Biochemist: The target is a medium-chain acyl-[acyl-carrier-protein] hydrolase from Chitinophaga.

Target sequence: MRINGVQLFIFPHAGGSEVSYVPVEKALLPETVASAICYAGRGRRIREPFQKDMNAMAMDCMSIVREKRKAGLPLVFLGHSLGALIAFETMNYMRRYDMELPELVFFSGRKGPAVAEKKNRSLLSDRELLAHLAIMGGIPDSFLEHPDFLSFYLPIIRNDLRLNDTYCYQQQEPFDIPFVVMNGVEDEHVGTEPALTWKEHTRAACYEEWLEGNHFYFSDTAVFCQTLSRYFSMHFPHLQLPRFKEFI

Starting nanobody: QVQLVETGGGLVQAGGSLRLSCAASGSTENLQIMGWFRQAPGKEREFVATIILINDRTYYADSVKGRFTISRDNGKNMVYLQMHSLKPEDTAIYYCAAAYSILFNKEEYYNYWGQGTQVTVSS

Structure prediction before any mutation:
Amino acid sequence: MRINGVQLFIFPHAGGSEVSYVPVEKALLPETVASAICYAGRGRRIREPFQKDMNAMAMDCMSIVREKRKAGLPLVFLGHSLGALIAFETMNYMRRYDMELPELVFFSGRKGPAVAEKKNRSLLSDRELLAHLAIMGGIPDSFLEHPDFLSFYLPIIRNDLRLNDTYCYQQQEPFDIPFVVMNGVEDEHVGTEPALTWKEHTRAACYEEWLEGNHFYFSDTAVFCQTLSRYFSMHFPHLQLPRFKEFI
Amino acid sequence: QVQLVETGGGLVQAGGSLRLSCAASGSTENLQIMGWFRQAPGKEREFVATIILINDRTYYADSVKGRFTISRDNGKNMVYLQMHSLKPEDTAIYYCAAAYSILFNKEEYYNYWGQGTQVTVSS
């Protein structure tokens, strides 16, 4: 029997939900079983309370991975921005609980977990936070004209940023998993050498990819998914994965 | 699991009116929006209208604003699209859609879709 794909869990950015990555999921079908994790307090989970801290979030994500894991497919993680941090801590909990770890991990739009970040973004006024989000390019312009959507959405974003603001990194053993550090060339939040900040957390290879775009560079779905697929082919060469046209 | 069923499509003369209905059933308690998209022959599916279920606020594509009204039943998972002043360019298959997100103007924001109902506007 031939293995025909990978299983990819996507850990969304602050304010993101399972629908934020639907274009990526569709572009990777049928070869990749991709799903974005839905955090508590949004989407189908809107009536659940937010997770109190990063530890609670990571344990919840670990439970989701365990529930949805498909035997026989290689496991891959991708985390964007806050989701990179959540994915990293989810992997720490999975290791602690003797779960199967991902064989390849993409960290997107963030420096490594040991790099201190500004700790008070969740405390900005609504106006200040909205202005910050507009500069980063994560909100479609049409929604900036509809303040009800922003008032609904900002509490979710604010809570997710609180998880980053209250996060306290504790040193743990490096993984033996290849990392791919992906960023947009116009994303000023990641500095010039984000891969170096991730490299210490793995004993395996740590690759660096720069793509056109800002903090939300993955909105260019074709280029983003072609890059993912190239790494899938590199790390799972025995799988006969149909590839996007701009492969290796 | 949510199922959506559209009714009310048909043939109408230009300048006429139609009312489309969409019934949602299943696990509907956490839905945030319901709305309508349409697909004309040879074209991409496009946003028409949405209603936010917690406060009944409505949003419309520019091409239908002032002519179409989205509404819903009090306490029910029924959504309506009242169409007035119909034009031949309104001819399309109309799809009901529902989502857990409050983002509304792209089809990827929606989790569930109906099978569609044909609206044909003759000159």
């Amino acid at each position: 029997m031939r293995i025909n794909g990978v299983q990819l869990f996507i850990f969304p950015h602050a304010g993101g939900s399972e629908v934020s990555y639907v274009p990526v999921e569709k572009a990777l079908l049928p070869e990749t079983v991709a799903s974005a994790i839905c955090y508590a307090g949004r989407g189908r989970r809107i009536r659940e309370p937010f997770q109190k801290d990063m530890n609670a979030m990571a344990m919840d994500c670990m439970s989701i991975v365990r529930e949805k894991r498909k035997a026989g497919l290689p496991l891959v993680f991708l985390g964007h921005s806050l989701g990179a941090l959540i994915a990293f801590e989810t992997m720490n909990y999975m290791r602690r609980y003797d779960m199967e770890l991902p064989e390849l991990v993409f960290f997107s739009g963030r420096k490594g977990p040991a790099v201190a970040e500004k700790k008070n973004r969740s405390l900005l006024s609504d106006r200040e936070l909205l202005a910050h989000l507009a500069i980063m390019g994560g909100i479609p312009d049409s929604f900036l004209e509809h303040p009800d959507f922003l008032s609904f959405y900002l509490p979710i974003i604010r809570n997710d940023l609180r998880l980053n603001d209250t996060y306290c990194y504790q040193q743990q053993e490096p993984f033996d998993i290849p990392f791919v550090v992906m960023n947009g060339v116009e994303d000023e939040h990641v500095g010039t050498e984000p891969a170096l900040t991730w490299k210490e957390h793995t004993r395996a290879a740590c690759y660096e990819e720069w793509l056109e775009g800002n903090h939300f560079y993955f909105s260019d779905t074709a280029v983003f998914c072609q890059t993912l697929s190239r790494y899938f082919s590199m790390h799972f060469p025995h799988l006969q994965l149909p590839r996007f046209k701009e492969f290796i | 699991q949510v199922q959506l069923v559209e009714t009310g499509g048909g043939l109408v003369q230009a300048g006429g009116s139609l009312r489309l209905s969409c019934a949602a059933s299943g696990s509907t308690e956490n839905l945030q929006i319901m709305g309508w998209f349409r697909q004309a022959p040879g074209k991409e599916r496009e946003f028409v209208a949405t209603i936010i279920l917690i406060n009944d606020r409505t949003y419309y594509a520019d091409s239908v604003k002032g002519r179409f009204t989205i509404s819903r039943d009090n306490g029910k998972n029924m959504v309506y699209l009242q169409m007035h002043s119909l034009k031949p360019e309104d001819t399309a298959i109309y799809y009901c859609a529902a989502a857990y997100s409050i983002l509304f103007n792209k089809e990827e924001y929606y989790n569930y879709w109906g099978q569609g109902t044909q609206v044909t506007v003759s000159s």

All the structures and binding effects discussed here are predicted, not measured.

Numbering each chain sequentially, what does the binder substitution N111->I do?

Structural biologist: N111->I is expected to hurt. In CDR3, N111 only grazes the target's E18 and V19, and with isoleucine the binder cannot be placed reliably. Such faint contacts don't explain the loss.

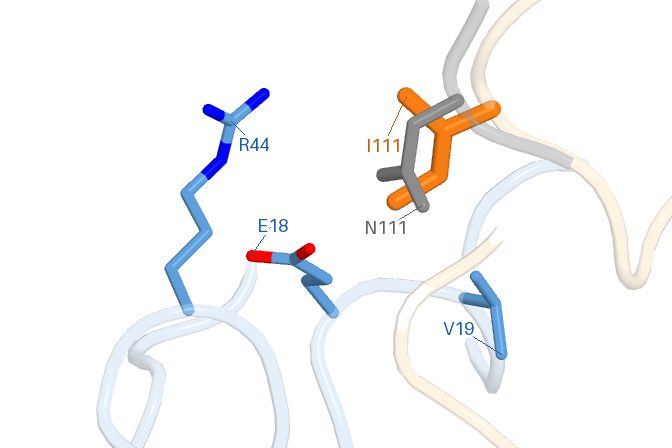
Binder substitution N111->I near target E18, V19 and R44, with the old side chain gray, the new one orange and target residues blue. Each close-up shows one of several predicted models, with close polar atoms joined by dashes; the discussion ignores those that don't recur across predictions.

Biochemist: What about N30->T, in CDR1?

Structural biologist: Predicted affinity is lower. N30 hydrogen-bonds to the target's R47 and the backbone of R44, and rests against I46. Threonine leaves the binding mode uncertain, perhaps because its shorter, branched side chain cannot bridge those partners.

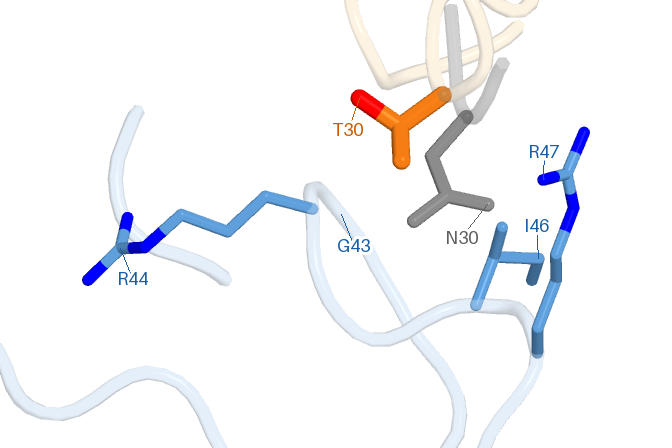
N30->T with target G43, R44, I46 and R47.

Biochemist: And S101->K, in CDR3?

Structural biologist: That variant is less likely to bind, by the model. Serine just brushes the target's V19, and lysine yields no dependable complex. A long, positive side chain may fit poorly here.

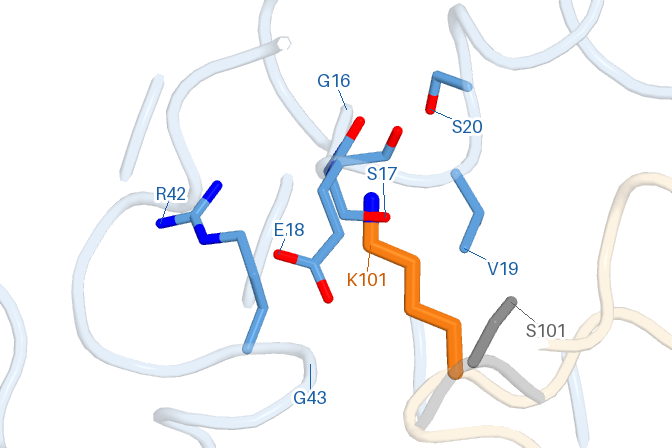
S101->K, overlaid on the earlier design's pose, near target S17, E18 and V19.

Biochemist: How does S101->D fare?

Structural biologist: It is expected to enhance affinity. Where serine made little contact, aspartate hydrogen-bonds to the target's S17 and Y153 and lies against V19. Its short carboxylate suits hydroxyl donors, which plausibly explains the gain. The binder's R57 also picks up a contact with target P147. This design becomes the reference.

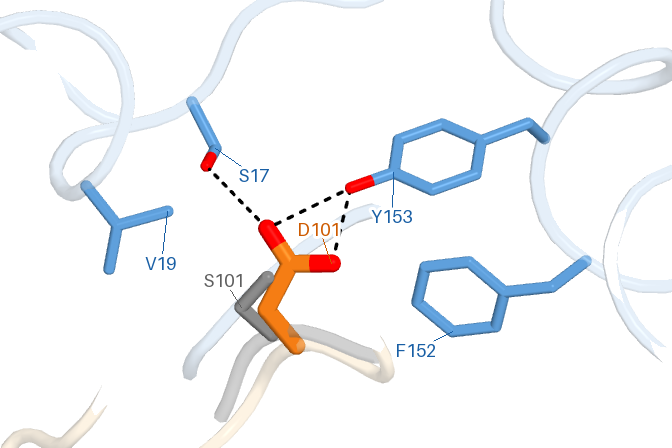
S101->D with target S17, V19, F152 and Y153.

Biochemist: What happens with F104->L, further along CDR3?

Structural biologist: Predicted affinity is much lower. F104 sits against the target's F143 and H146, whereas the leucine variant has no trustworthy placement. Leucine is still hydrophobic, so the ring's size or flat face probably matters.

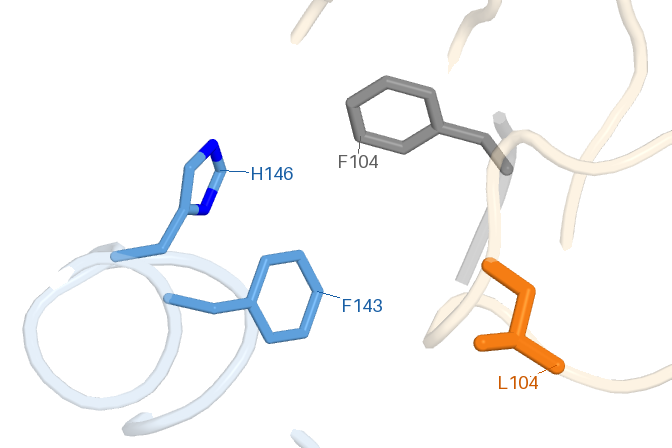
F104->L with target F143 and H146.

Biochemist: And Y100->T, in the same loop?

Structural biologist: It is expected to hurt badly. In the reference, Y100 lies against the target's G43 and R44 and hydrogen-bonds to R44. No convincing complex emerges with threonine, which keeps a hydroxyl but presumably lacks the reach and surface to cover this target loop.

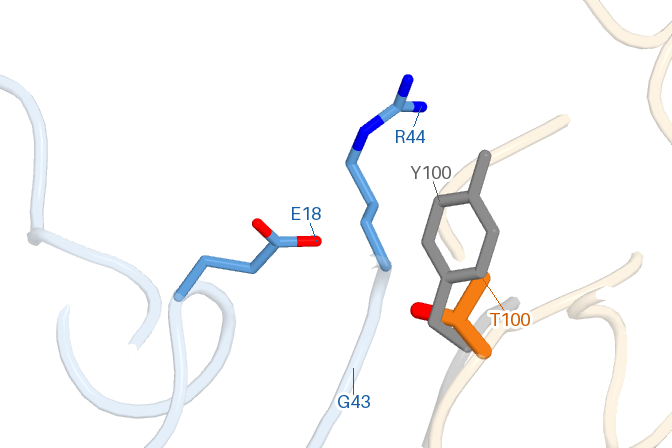
Y100->T with target E18, G43 and R44.

Biochemist: What does the trial of Y112->E show?

Structural biologist: Predicted affinity is about the same. This CDR3 position trades a hydrogen bond to the target's R44 for a salt bridge with it. The cost of desolvating the charge may offset the attraction. The reference keeps tyrosine.

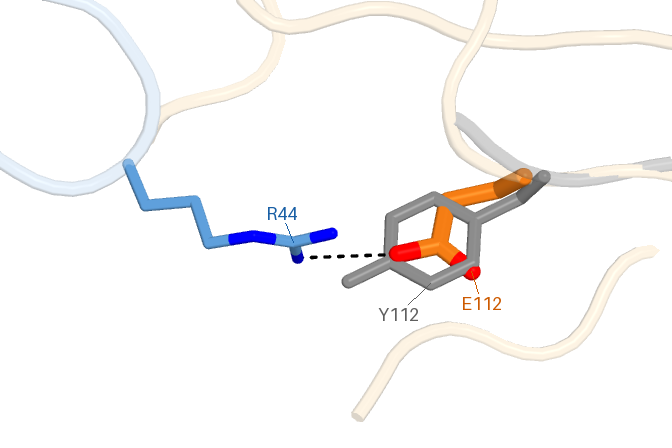
Y112->E with target R44.

Biochemist: Back at position 104, what about F104->V?

Structural biologist: The binder is far less likely to bind, by the model. Phenylalanine's contacts with target F143 and H146 give way to an uncertain arrangement. As with leucine, an aliphatic side chain seems a poor stand-in beside those rings.

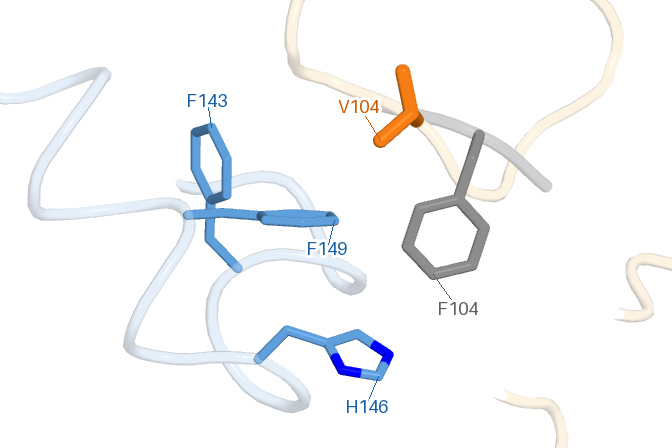
F104->V with target F143, H146 and F149.

Biochemist: How about I102->T, also in CDR3?

Structural biologist: It is expected to reduce affinity sharply. I102 nestles against the target's D148, F152 and Y153, and the threonine variant cannot be positioned with confidence. A smaller, polar side chain probably suits this largely aromatic patch poorly.

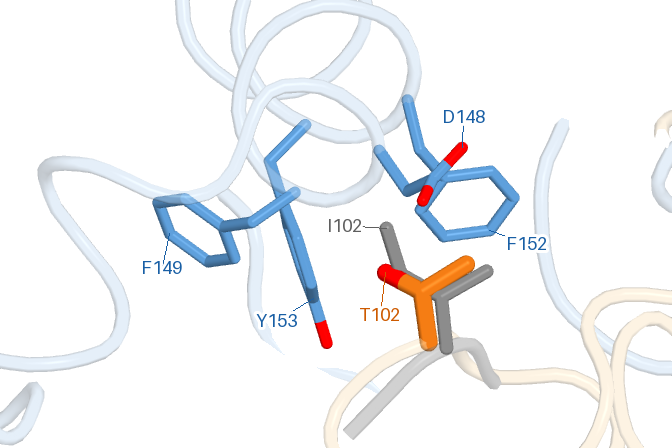
I102->T with target D148, F149, F152 and Y153.

Biochemist: What comes of E108->Y?

Structural biologist: It is expected to help. Both side chains at this CDR3 position touch V22 and P23 on a target helix, but a ring may match that nonpolar surface better than a carboxylate does. Elsewhere, binder R57 loses its contact with target P147, and binder Y109 with target F143. The reference now carries both D101 and Y108.

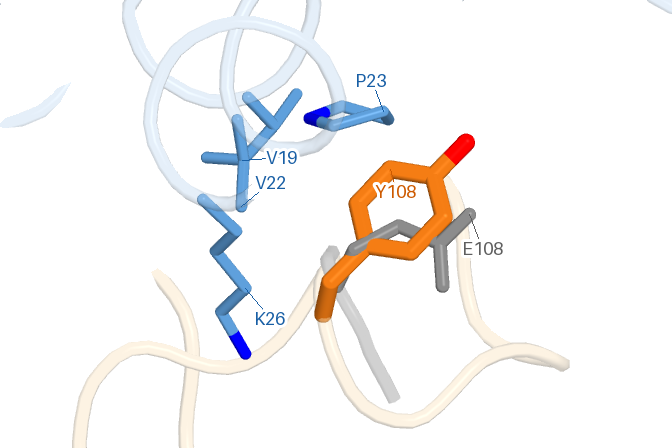
E108->Y with target V19, V22, P23 and K26.

Biochemist: And N55->S, in CDR2?

Structural biologist: Predicted affinity is essentially unchanged. Serine keeps asparagine's hydrogen bond to the target's D148, so either small donor appears to serve. Binder R57 regains its contact with target P147. The reference retains N55.

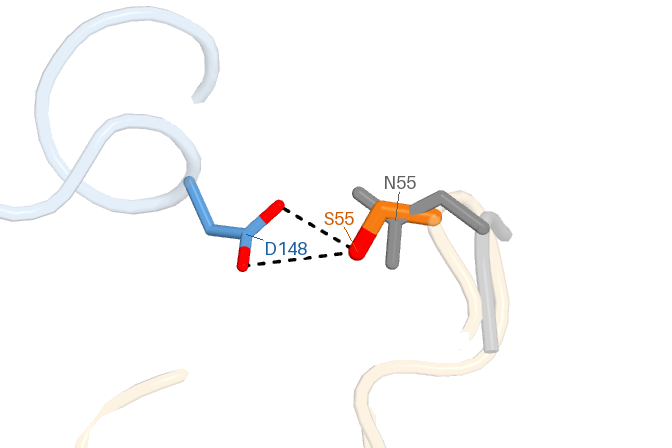
N55->S with target D148.

Biochemist: What does D101->H do?

Structural biologist: It is expected to reduce affinity. Histidine still touches the target's V19 but lacks aspartate's hydrogen bonds to S17 and Y153, and binder R57 no longer packs against target D148. This supports the idea that those bonds give aspartate its advantage.

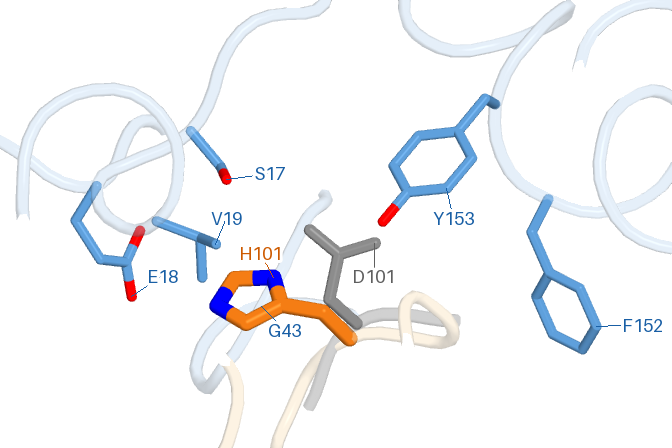
D101->H with target S17, V19 and Y153.

Biochemist: How does N55->D compare with the reference?

Structural biologist: It is less likely to bind, by the model. The hydrogen bond to the target's D148 disappears, and no lasting contact replaces it. Unlike asparagine or serine, charged aspartate has no side-chain donor, and the two carboxylates probably repel.

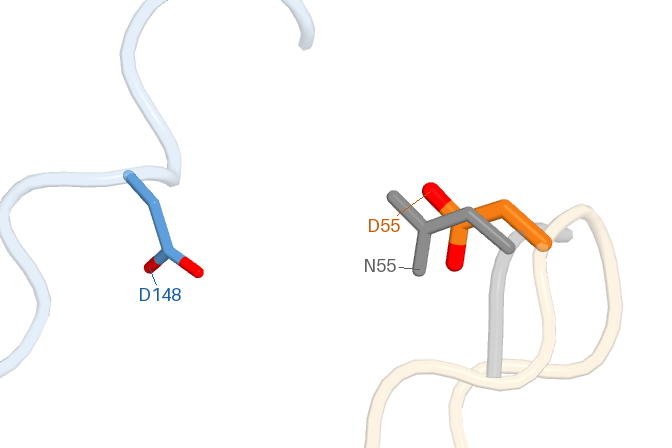
N55->D with target D148.

Biochemist: What about Y108->D?

Structural biologist: Predicted affinity is lower. Aspartate forms a salt bridge with the target's K26 and still touches V22, but lets go of P23. Binder I102 also loses target F149, while binder R57 gains target P147. The new charge pair apparently does not repay the lost nonpolar packing, and Y108 stays.

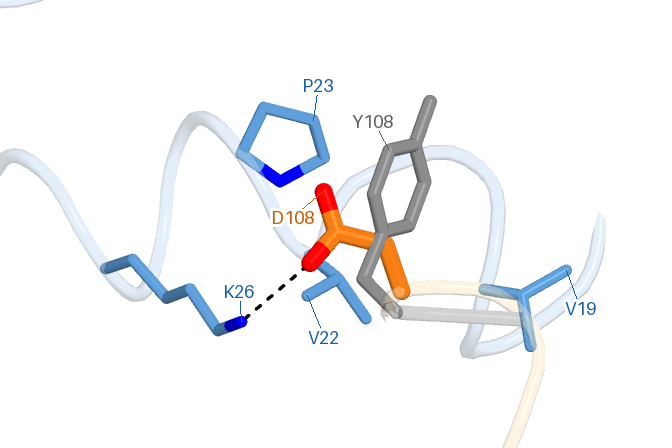
Y108->D with target V19, V22, P23 and K26.

Biochemist: And L103->T, in CDR3?

Structural biologist: It is expected to hurt a great deal. L103 leans on the target's F143, and with threonine the model settles on no reliable complex. That ring likely needs a larger, greasier partner.

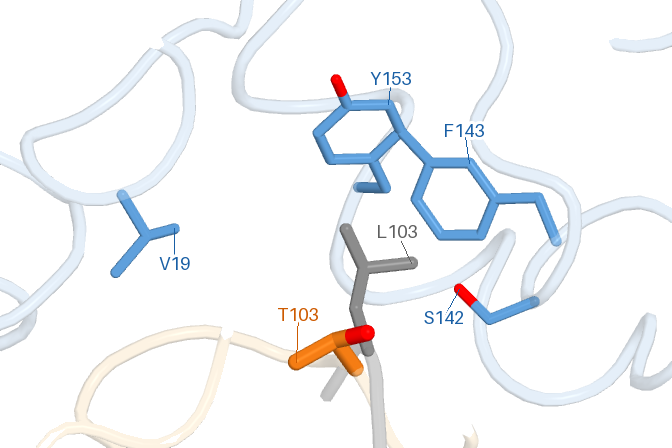
L103->T with target V19, S142, F143 and Y153.

Biochemist: Which design is best overall?

Structural biologist: The one carrying S101->D and E108->Y. Its predicted affinity is much higher than the starting nanobody's, though confidence in the modelled interface is only moderate.

Final sequence: QVQLVETGGGLVQAGGSLRLSCAASGSTENLQIMGWFRQAPGKEREFVATIILINDRTYYADSVKGRFTISRDNGKNMVYLQMHSLKPEDTAIYYCAAAYDILFNKEYYYNYWGQGTQVTVSS

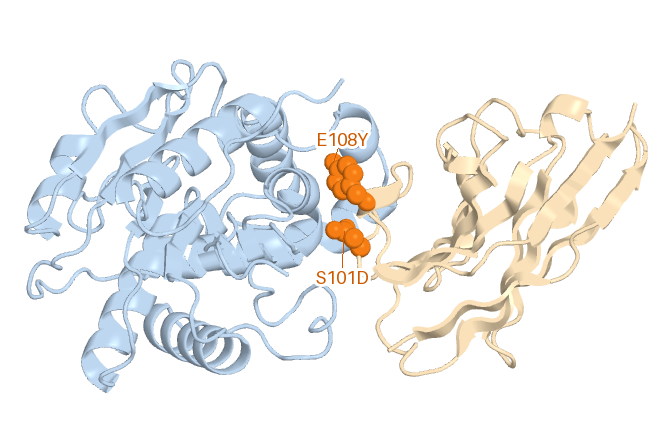
The whole final complex, with the target pale blue, the binder pale orange and the substituted side chains, D101 and Y108, as orange spheres.

Biochemist: So what does this target want from a binder?

Structural biologist: The predictions favor a CDR3 that presents substantial nonpolar side chains: I102 against the target's F149, F152 and Y153, L103 and an aromatic F104 against its F143, and Y100 over its G43 and R44. They also favor aspartate at binder position 101, bonding to target S17 and Y153, and tyrosine at 108, covering target V22 and P23.

Outside CDR3, they favor keeping N30 for its hydrogen bonds to target R44 and R47, and a neutral donor, asparagine or serine, at 55 facing target D148.

On the binder, they argue against threonine at 30, 100, 102 or 103, leucine or valine at 104, lysine or histidine at 101, isoleucine at 111, and acidic side chains at 55 or 108. A new salt bridge is not enough to raise predicted affinity at either 108 or 112, so it should be weighed against the contacts it replaces.